User: How does this nanobody sit on its target, the hydrogenase maturation factor HypA from Coriobacteriaceae?

Target: MHELGIVSGILETVTAAAREAGASRVVAVSLRIGDLREVVPESLDFAWEVLTEEDPITCGCKLEVEEVHPRSRCLACGEEFDHDRFHVRCPACGGRDTHLLRGRELDLVSMEVES

Starting nanobody: QVQLVESGGGLVQPGGSLRLSCAASGFSFSSGRHKAMGWFRQAPGQGLEAVAAITLPYFIKYYADSVKGRFTISRDNSKNTLYLQMNSLRAEDTAVYYCAAGEDKPILLAENYDYWGQGTLVTVSS

Co-folded model of the target and the binder:
Amino acid sequence: MHELGIVSGILETVTAAAREAGASRVVAVSLRIGDLREVVPESLDFAWEVLTEEDPITCGCKLEVEEVHPRSRCLACGEEFDHDRFHVRCPACGGRDTHLLRGRELDLVSMEVES
Amino acid sequence: QVQLVESGGGLVQPGGSLRLSCAASGFSFSSGRHKAMGWFRQAPGQGLEAVAAITLPYFIKYYADSVKGRFTISRDNSKNTLYLQMNSLRAEDTAVYYCAAGEDKPILLAENYDYWGQGTLVTVSS
Repeated sequence: MHELGIVSGILETVTAAAREAGASRVVAVSLRIGDLREVVPESLDFAWEVLTEEDPITCGCKLEVEEVHPRSRCLACGEEFDHDRFHVRCPACGGRDTHLLRGRELDLVSMEVES
Repeated sequence: QVQLVESGGGLVQPGGSLRLSCAASGFSFSSGRHKAMGWFRQAPGQGLEAVAAITLPYFIKYYADSVKGRFTISRDNSKNTLYLQMNSLRAEDTAVYYCAAGEDKPILLAENYDYWGQGTLVTVSS
């Protein structure tokens, strides 16, 4: 499952960082996930519940996710514009040759720990 | 020369709110080796207590049990300023509050913090 691999990677980073900080527990994690990652929210939540239960340091840890909508720059005319993940066309000139500025994030924004 | 300057302390009634600020100069929050910042407090006749801490790059956050749900630590890298929003204040929150900066591990021990502000007094009284 795509979301299981994502959550596994995030939790590896989270647990390593928490232990280095001298913390005994992680109580919340905040992510930014771009729409172009094509993450299914229900699958992400399921993977999170399953994998956080496997380690006492993360048991009960809450997940908060910020969505990032795609934005691109037209390579023909330089126009920057927001768009969906399926149809990318410059609204100024109609060009389809574009450079992605955001929408593919998979960022660990913050985590809350206890000692 | 690194300097941390706290402000925002004062007298407030129980249930009230204050926002403490810590302006940093001589280093940037978004660069440099001092990736942990925190608020510590010392009440009269008591030892130094860690209140809240935050690190980079993951923005690890810690809150003492006595302040969870009432206090929020945050930072504004563009203003090079650390904040502590204190809500629902109680008499036991009365203390001198210190801003500190240091290495990011461990974040709960005052001895791991290299730089300290002068402190700002918070008094919560009827």

Reply: Its CDR2 loop lies along a target strand, with binder K61 making backbone hydrogen bonds to target M111 and V113. CDR3 reaches target E20 and A21 on a helix, and framework K68 forms a salt bridge with target E114. Numbering is sequential along each chain. All structures and binding outcomes here are computed predictions, not measurements. Each variant changes the binder and is compared with the reference, the best design so far.

User: What does K to D at position 105 do?

Reply: It is predicted to diminish binding greatly. Binder K105 rests against target E20 and A21, whereas the variant has no reliable placement. Repulsion between aspartate and that glutamate is a plausible cause.

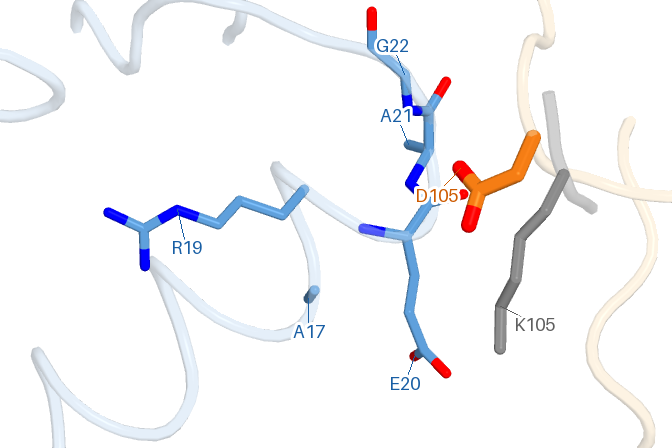
K to D at position 105, overlaid on the reference pose near target E20 and A21, with the old side chain gray, the new orange and target residues blue. Throughout, dashed lines are the polar contacts of just the one model drawn; only those that persist from model to model count as bonds in the text.

User: And K to H at position 61 with K to N at position 105?

Reply: The predicted effect is negative. The two lysines contact the target's strand and helix, respectively. Without a dependable pose or separate changes, neither can take the blame.

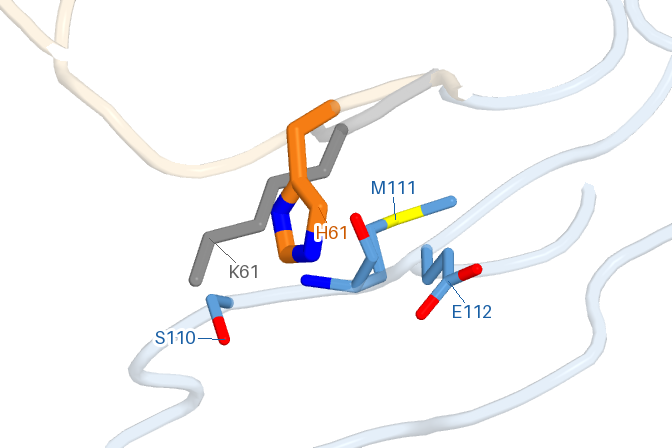
K to H at position 61, beside target S110, M111 and E112.

User: What about Y to N at position 58?

Reply: Predicted binding is about the same. The CDR2 tyrosine leans on target A17, while asparagine only grazes target V109 and S110, suggesting the ring is dispensable here.

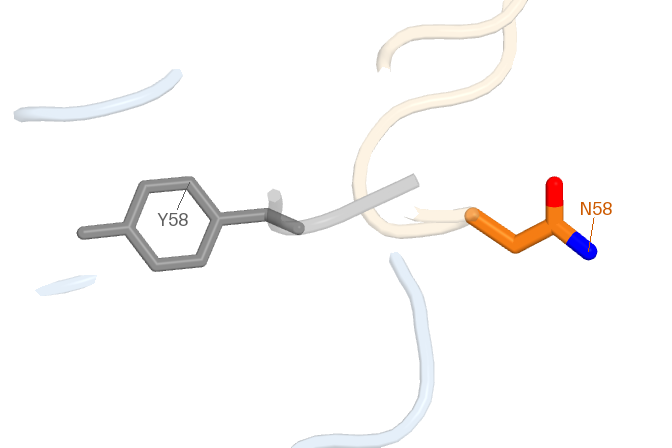
Y to N at position 58, with the old binder overlaid on the new pose.

User: K to S at position 105?

Reply: The predicted effect is neutral. Serine makes no lasting contact, but binder H34 now meets target E20. Losing lysine seems tolerable, which supports blaming aspartate's charge earlier.

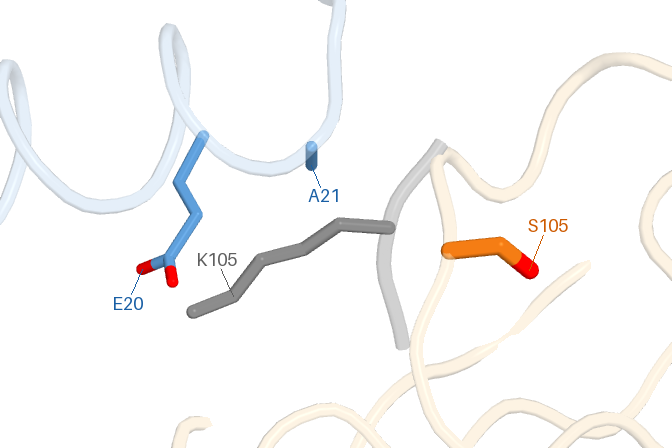
K to S at position 105, near target E20 and A21.

User: How does I to P at position 60 fare?

Reply: Its predicted effect is strongly negative. The CDR2 isoleucine nestles among target A17, M111 and V113; with proline, no trustworthy pose emerges. Proline's constrained backbone may distort the neighboring strand pairing.

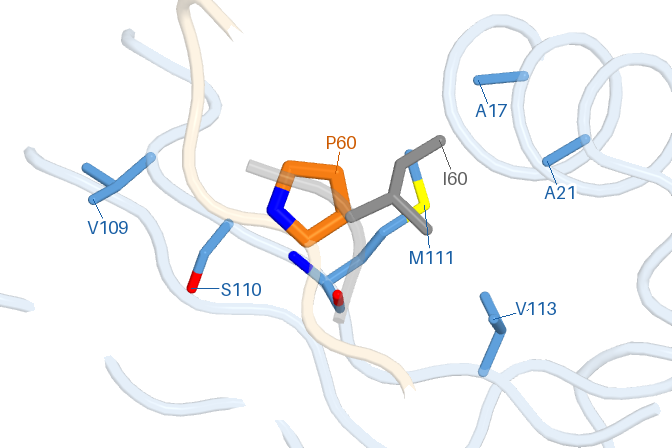
I to P at position 60, overlaid on the reference pose near target A17, M111 and V113.

User: And I to V at position 60?

Reply: This is predicted to boost binding, and becomes the reference. Valine keeps target M111 and V113 but releases target A17, while binder P106 gains contact with target G22. A smaller branched side chain may let the loops settle better.

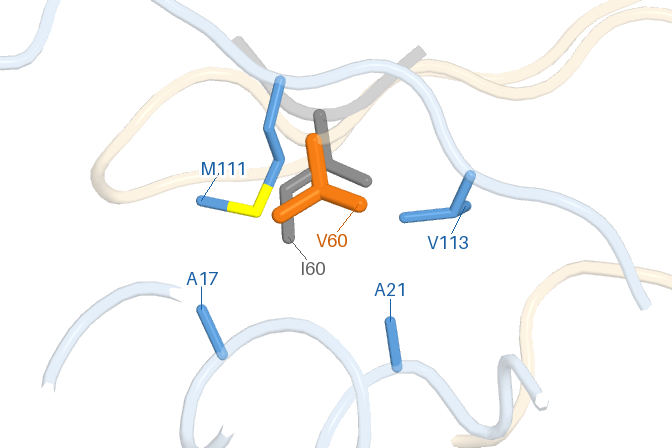
I to V at position 60, among target A17, A21, M111 and V113.

User: F to M at position 59?

Reply: The predicted effect is positive, so the change carries forward. Both residues touch target S110, but methionine adds a backbone hydrogen bond with target M111. Its flexibility may help CDR2 align with the strand.

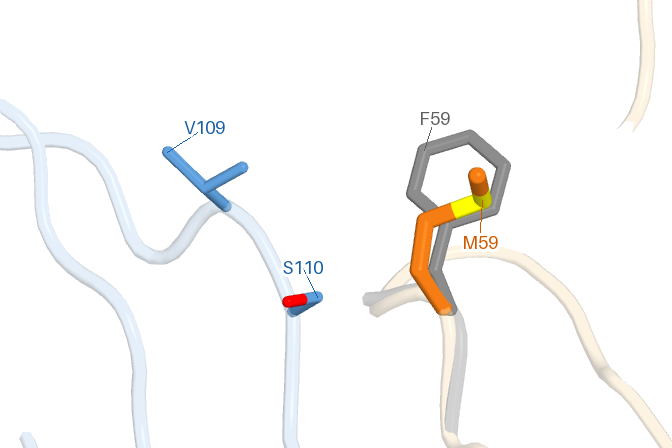
F to M at position 59, beside target V109 and S110.

User: What about T to R at position 55 with I to M at position 107?

Reply: Together they are predicted to boost binding greatly, and both enter the reference. In CDR2, threonine has no stable contact, whereas arginine reaches target E20 and A21, bringing positive charge toward the glutamate. Binder K105 loses its salt bridge to that glutamate. In CDR3, methionine retains isoleucine's packing and backbone hydrogen bond with target A21. This variant alone cannot divide the credit.

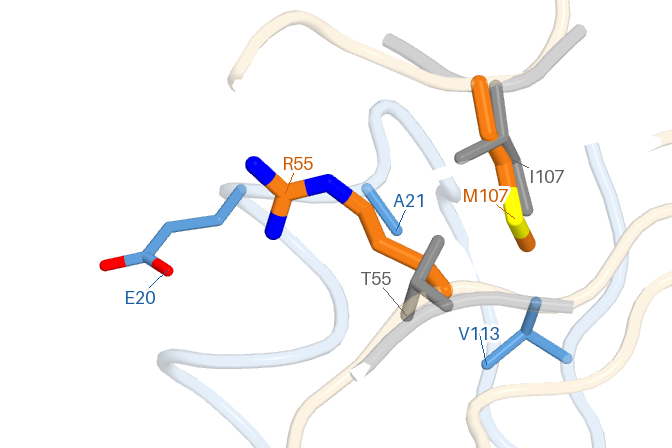
T to R at position 55 and I to M at position 107, with target E20, A21 and V113.

User: V to W at position 60?

Reply: The predicted effect is strongly negative. The nanobody adopts another pose, with tryptophan against target V39, P41, L44, V65 and E67 and hydrogen-bonded to target D45. The ring is probably too bulky for valine's place beside target M111 and V113.

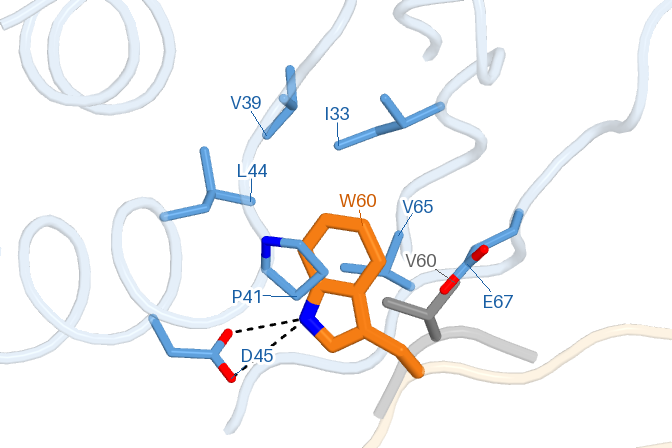
V to W at position 60, with the old binder overlaid on the new pose near target V39, L44 and D45.

User: How about R to K at position 55?

Reply: Predicted binding holds steady, and the reference keeps arginine. Lysine also lies against target E20 and A21, although binder D104 now approaches that like-charged glutamate. Either long, positive side chain seems to serve.

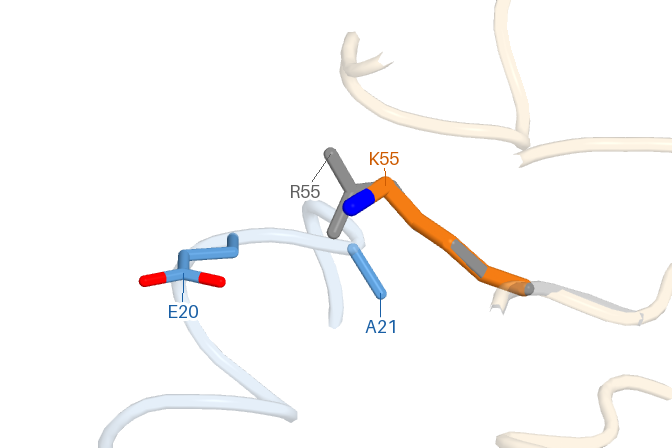
R to K at position 55, beside target E20 and A21.

User: V to L at position 60 with L to I at position 108?

Reply: The pair is predicted to diminish binding sharply. Binder L60 adds target A17 and A21 to valine's contacts, and a backbone hydrogen bond with target M111 shifts from binder M59 to Y58. In CDR3, I108 nearly loses touch with target S115. The larger residue at 60 may displace CDR2, but neither change is isolated.

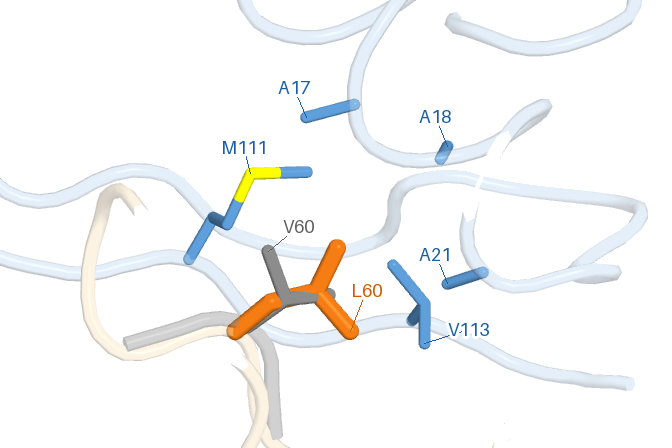
V to L at position 60, among target A17, A21, M111 and V113.

User: What does Y to L at position 62 do?

Reply: It is predicted to diminish binding. The CDR2 tyrosine only skims target V113, E114 and S115, while leucine presses against the first two. However, binder M107 loses its backbone bond with target A21, and binder L108 leaves target S115. Closer local packing may come at CDR3's expense.

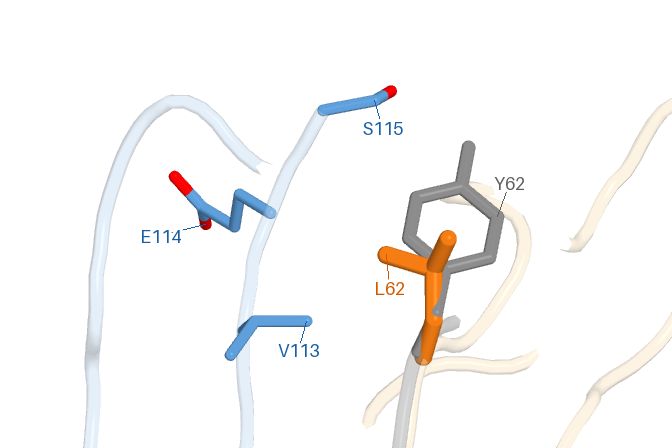
Y to L at position 62, beside target V113, E114 and S115.

User: K to E at position 61?

Reply: The predicted effect is negative. The backbone bonds to target M111 and V113 persist, pointing to the side chain. Lysine's charge may better suit a strand carrying target E112.

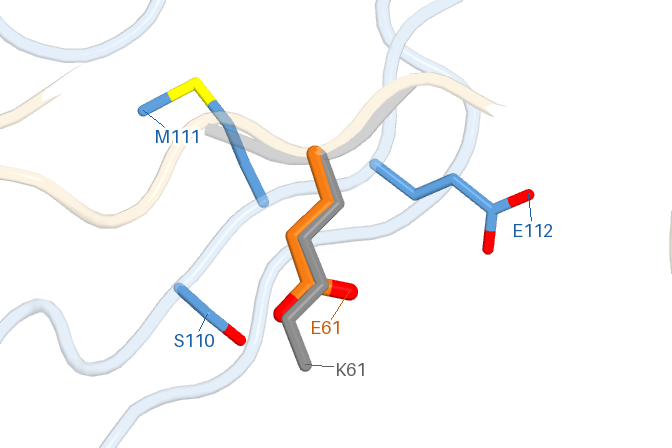
K to E at position 61, near target S110, M111 and E112.

User: And Y to F at position 62?

Reply: Little changes in predicted binding, so tyrosine stays. Phenylalanine sits more firmly against target E114 and S115. Given the leucine result, the ring seems to matter more than the hydroxyl.

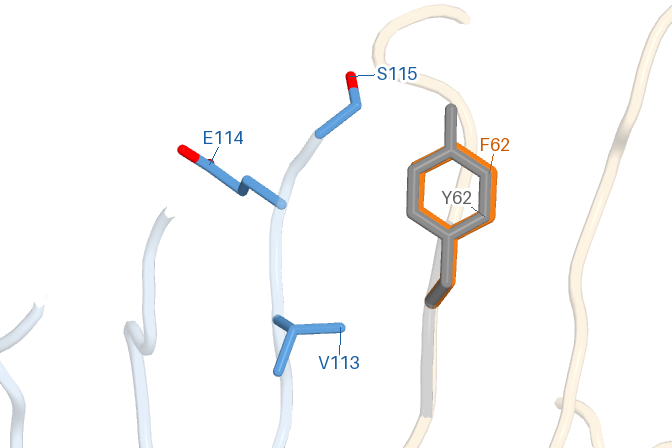
Y to F at position 62, alongside target V113, E114 and S115.

User: R to N at position 55?

Reply: This is predicted to diminish binding greatly. Asparagine loses target E20 and scarcely reaches target A21, probably because it is short and uncharged. With binder M107 still present, this shows that arginine itself contributes in the predictions.

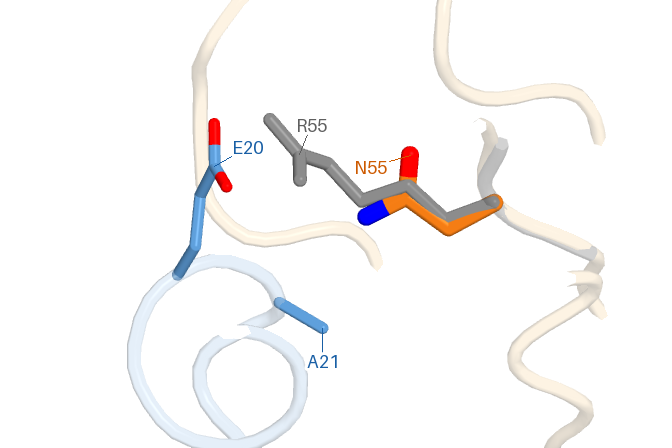
R to N at position 55, near target E20 and A21.

User: What about K to S at position 61?

Reply: A negative effect is predicted. Serine preserves the backbone pairing and even adds a hydrogen bond to the backbone of target M111, so the contacts do not explain the result. Lost positive charge would fit both this and the glutamate variant.

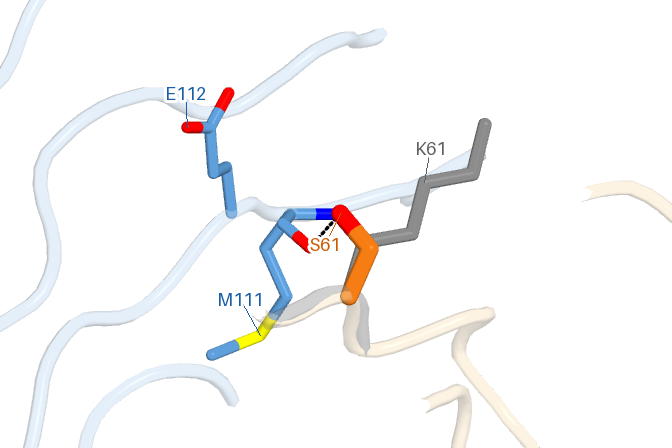
K to S at position 61, beside target M111 and E112.

User: R to L at position 55?

Reply: Leucine is predicted to diminish binding. It keeps contact with target A21 but loses target E20, suggesting that nonpolar packing replaces only part of arginine's role.

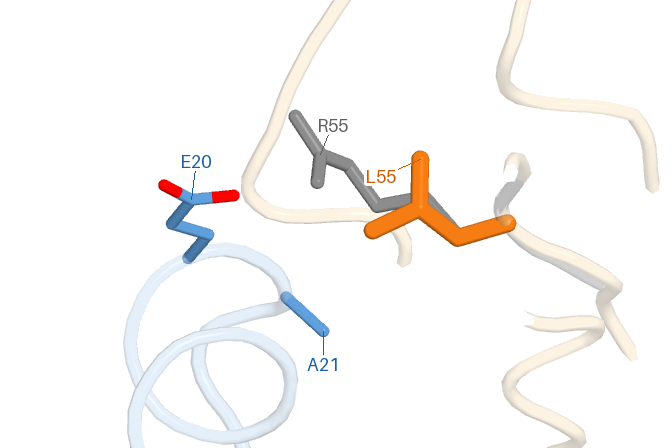
R to L at position 55, alongside target E20 and A21.

User: Which design comes out best overall?

Reply: It combines T to R at position 55, F to M at position 59, I to V at position 60 and I to M at position 107. Its predicted binding is far better than the start's, with a confidently modelled interface.

Final nanobody: QVQLVESGGGLVQPGGSLRLSCAASGFSFSSGRHKAMGWFRQAPGQGLEAVAAIRLPYMVKYYADSVKGRFTISRDNSKNTLYLQMNSLRAEDTAVYYCAAGEDKPMLLAENYDYWGQGTLVTVSS

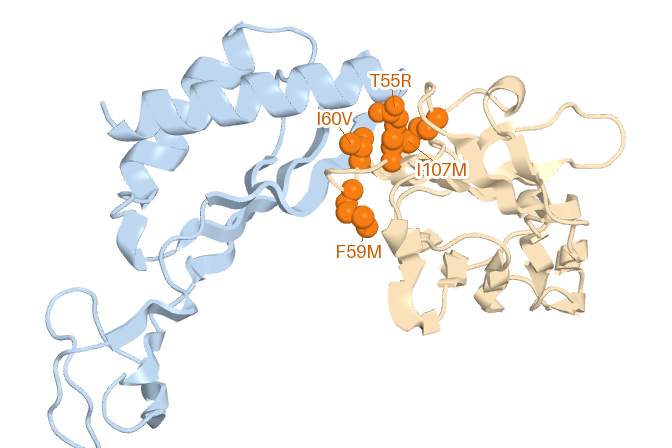
The final complex, with the target pale blue, the binder pale orange and side chains that differ from the start as orange spheres.

User: What does this target want from a binder?

Reply: The predictions favor a CDR2 backbone paired with target M111 and V113, supported by flexible methionine at binder position 59, compact valine at 60, lysine at 61 and an aromatic ring at 62. At the helix, they favor a long, positive side chain at binder position 55 facing target E20, while the backbone of binder M107 bonds to target A21.

They disfavor proline or tryptophan at binder position 60, and possibly leucine there too. They also weigh against asparagine or leucine at 55, losing the positive charge at 61, leucine at 62 and aspartate at 105.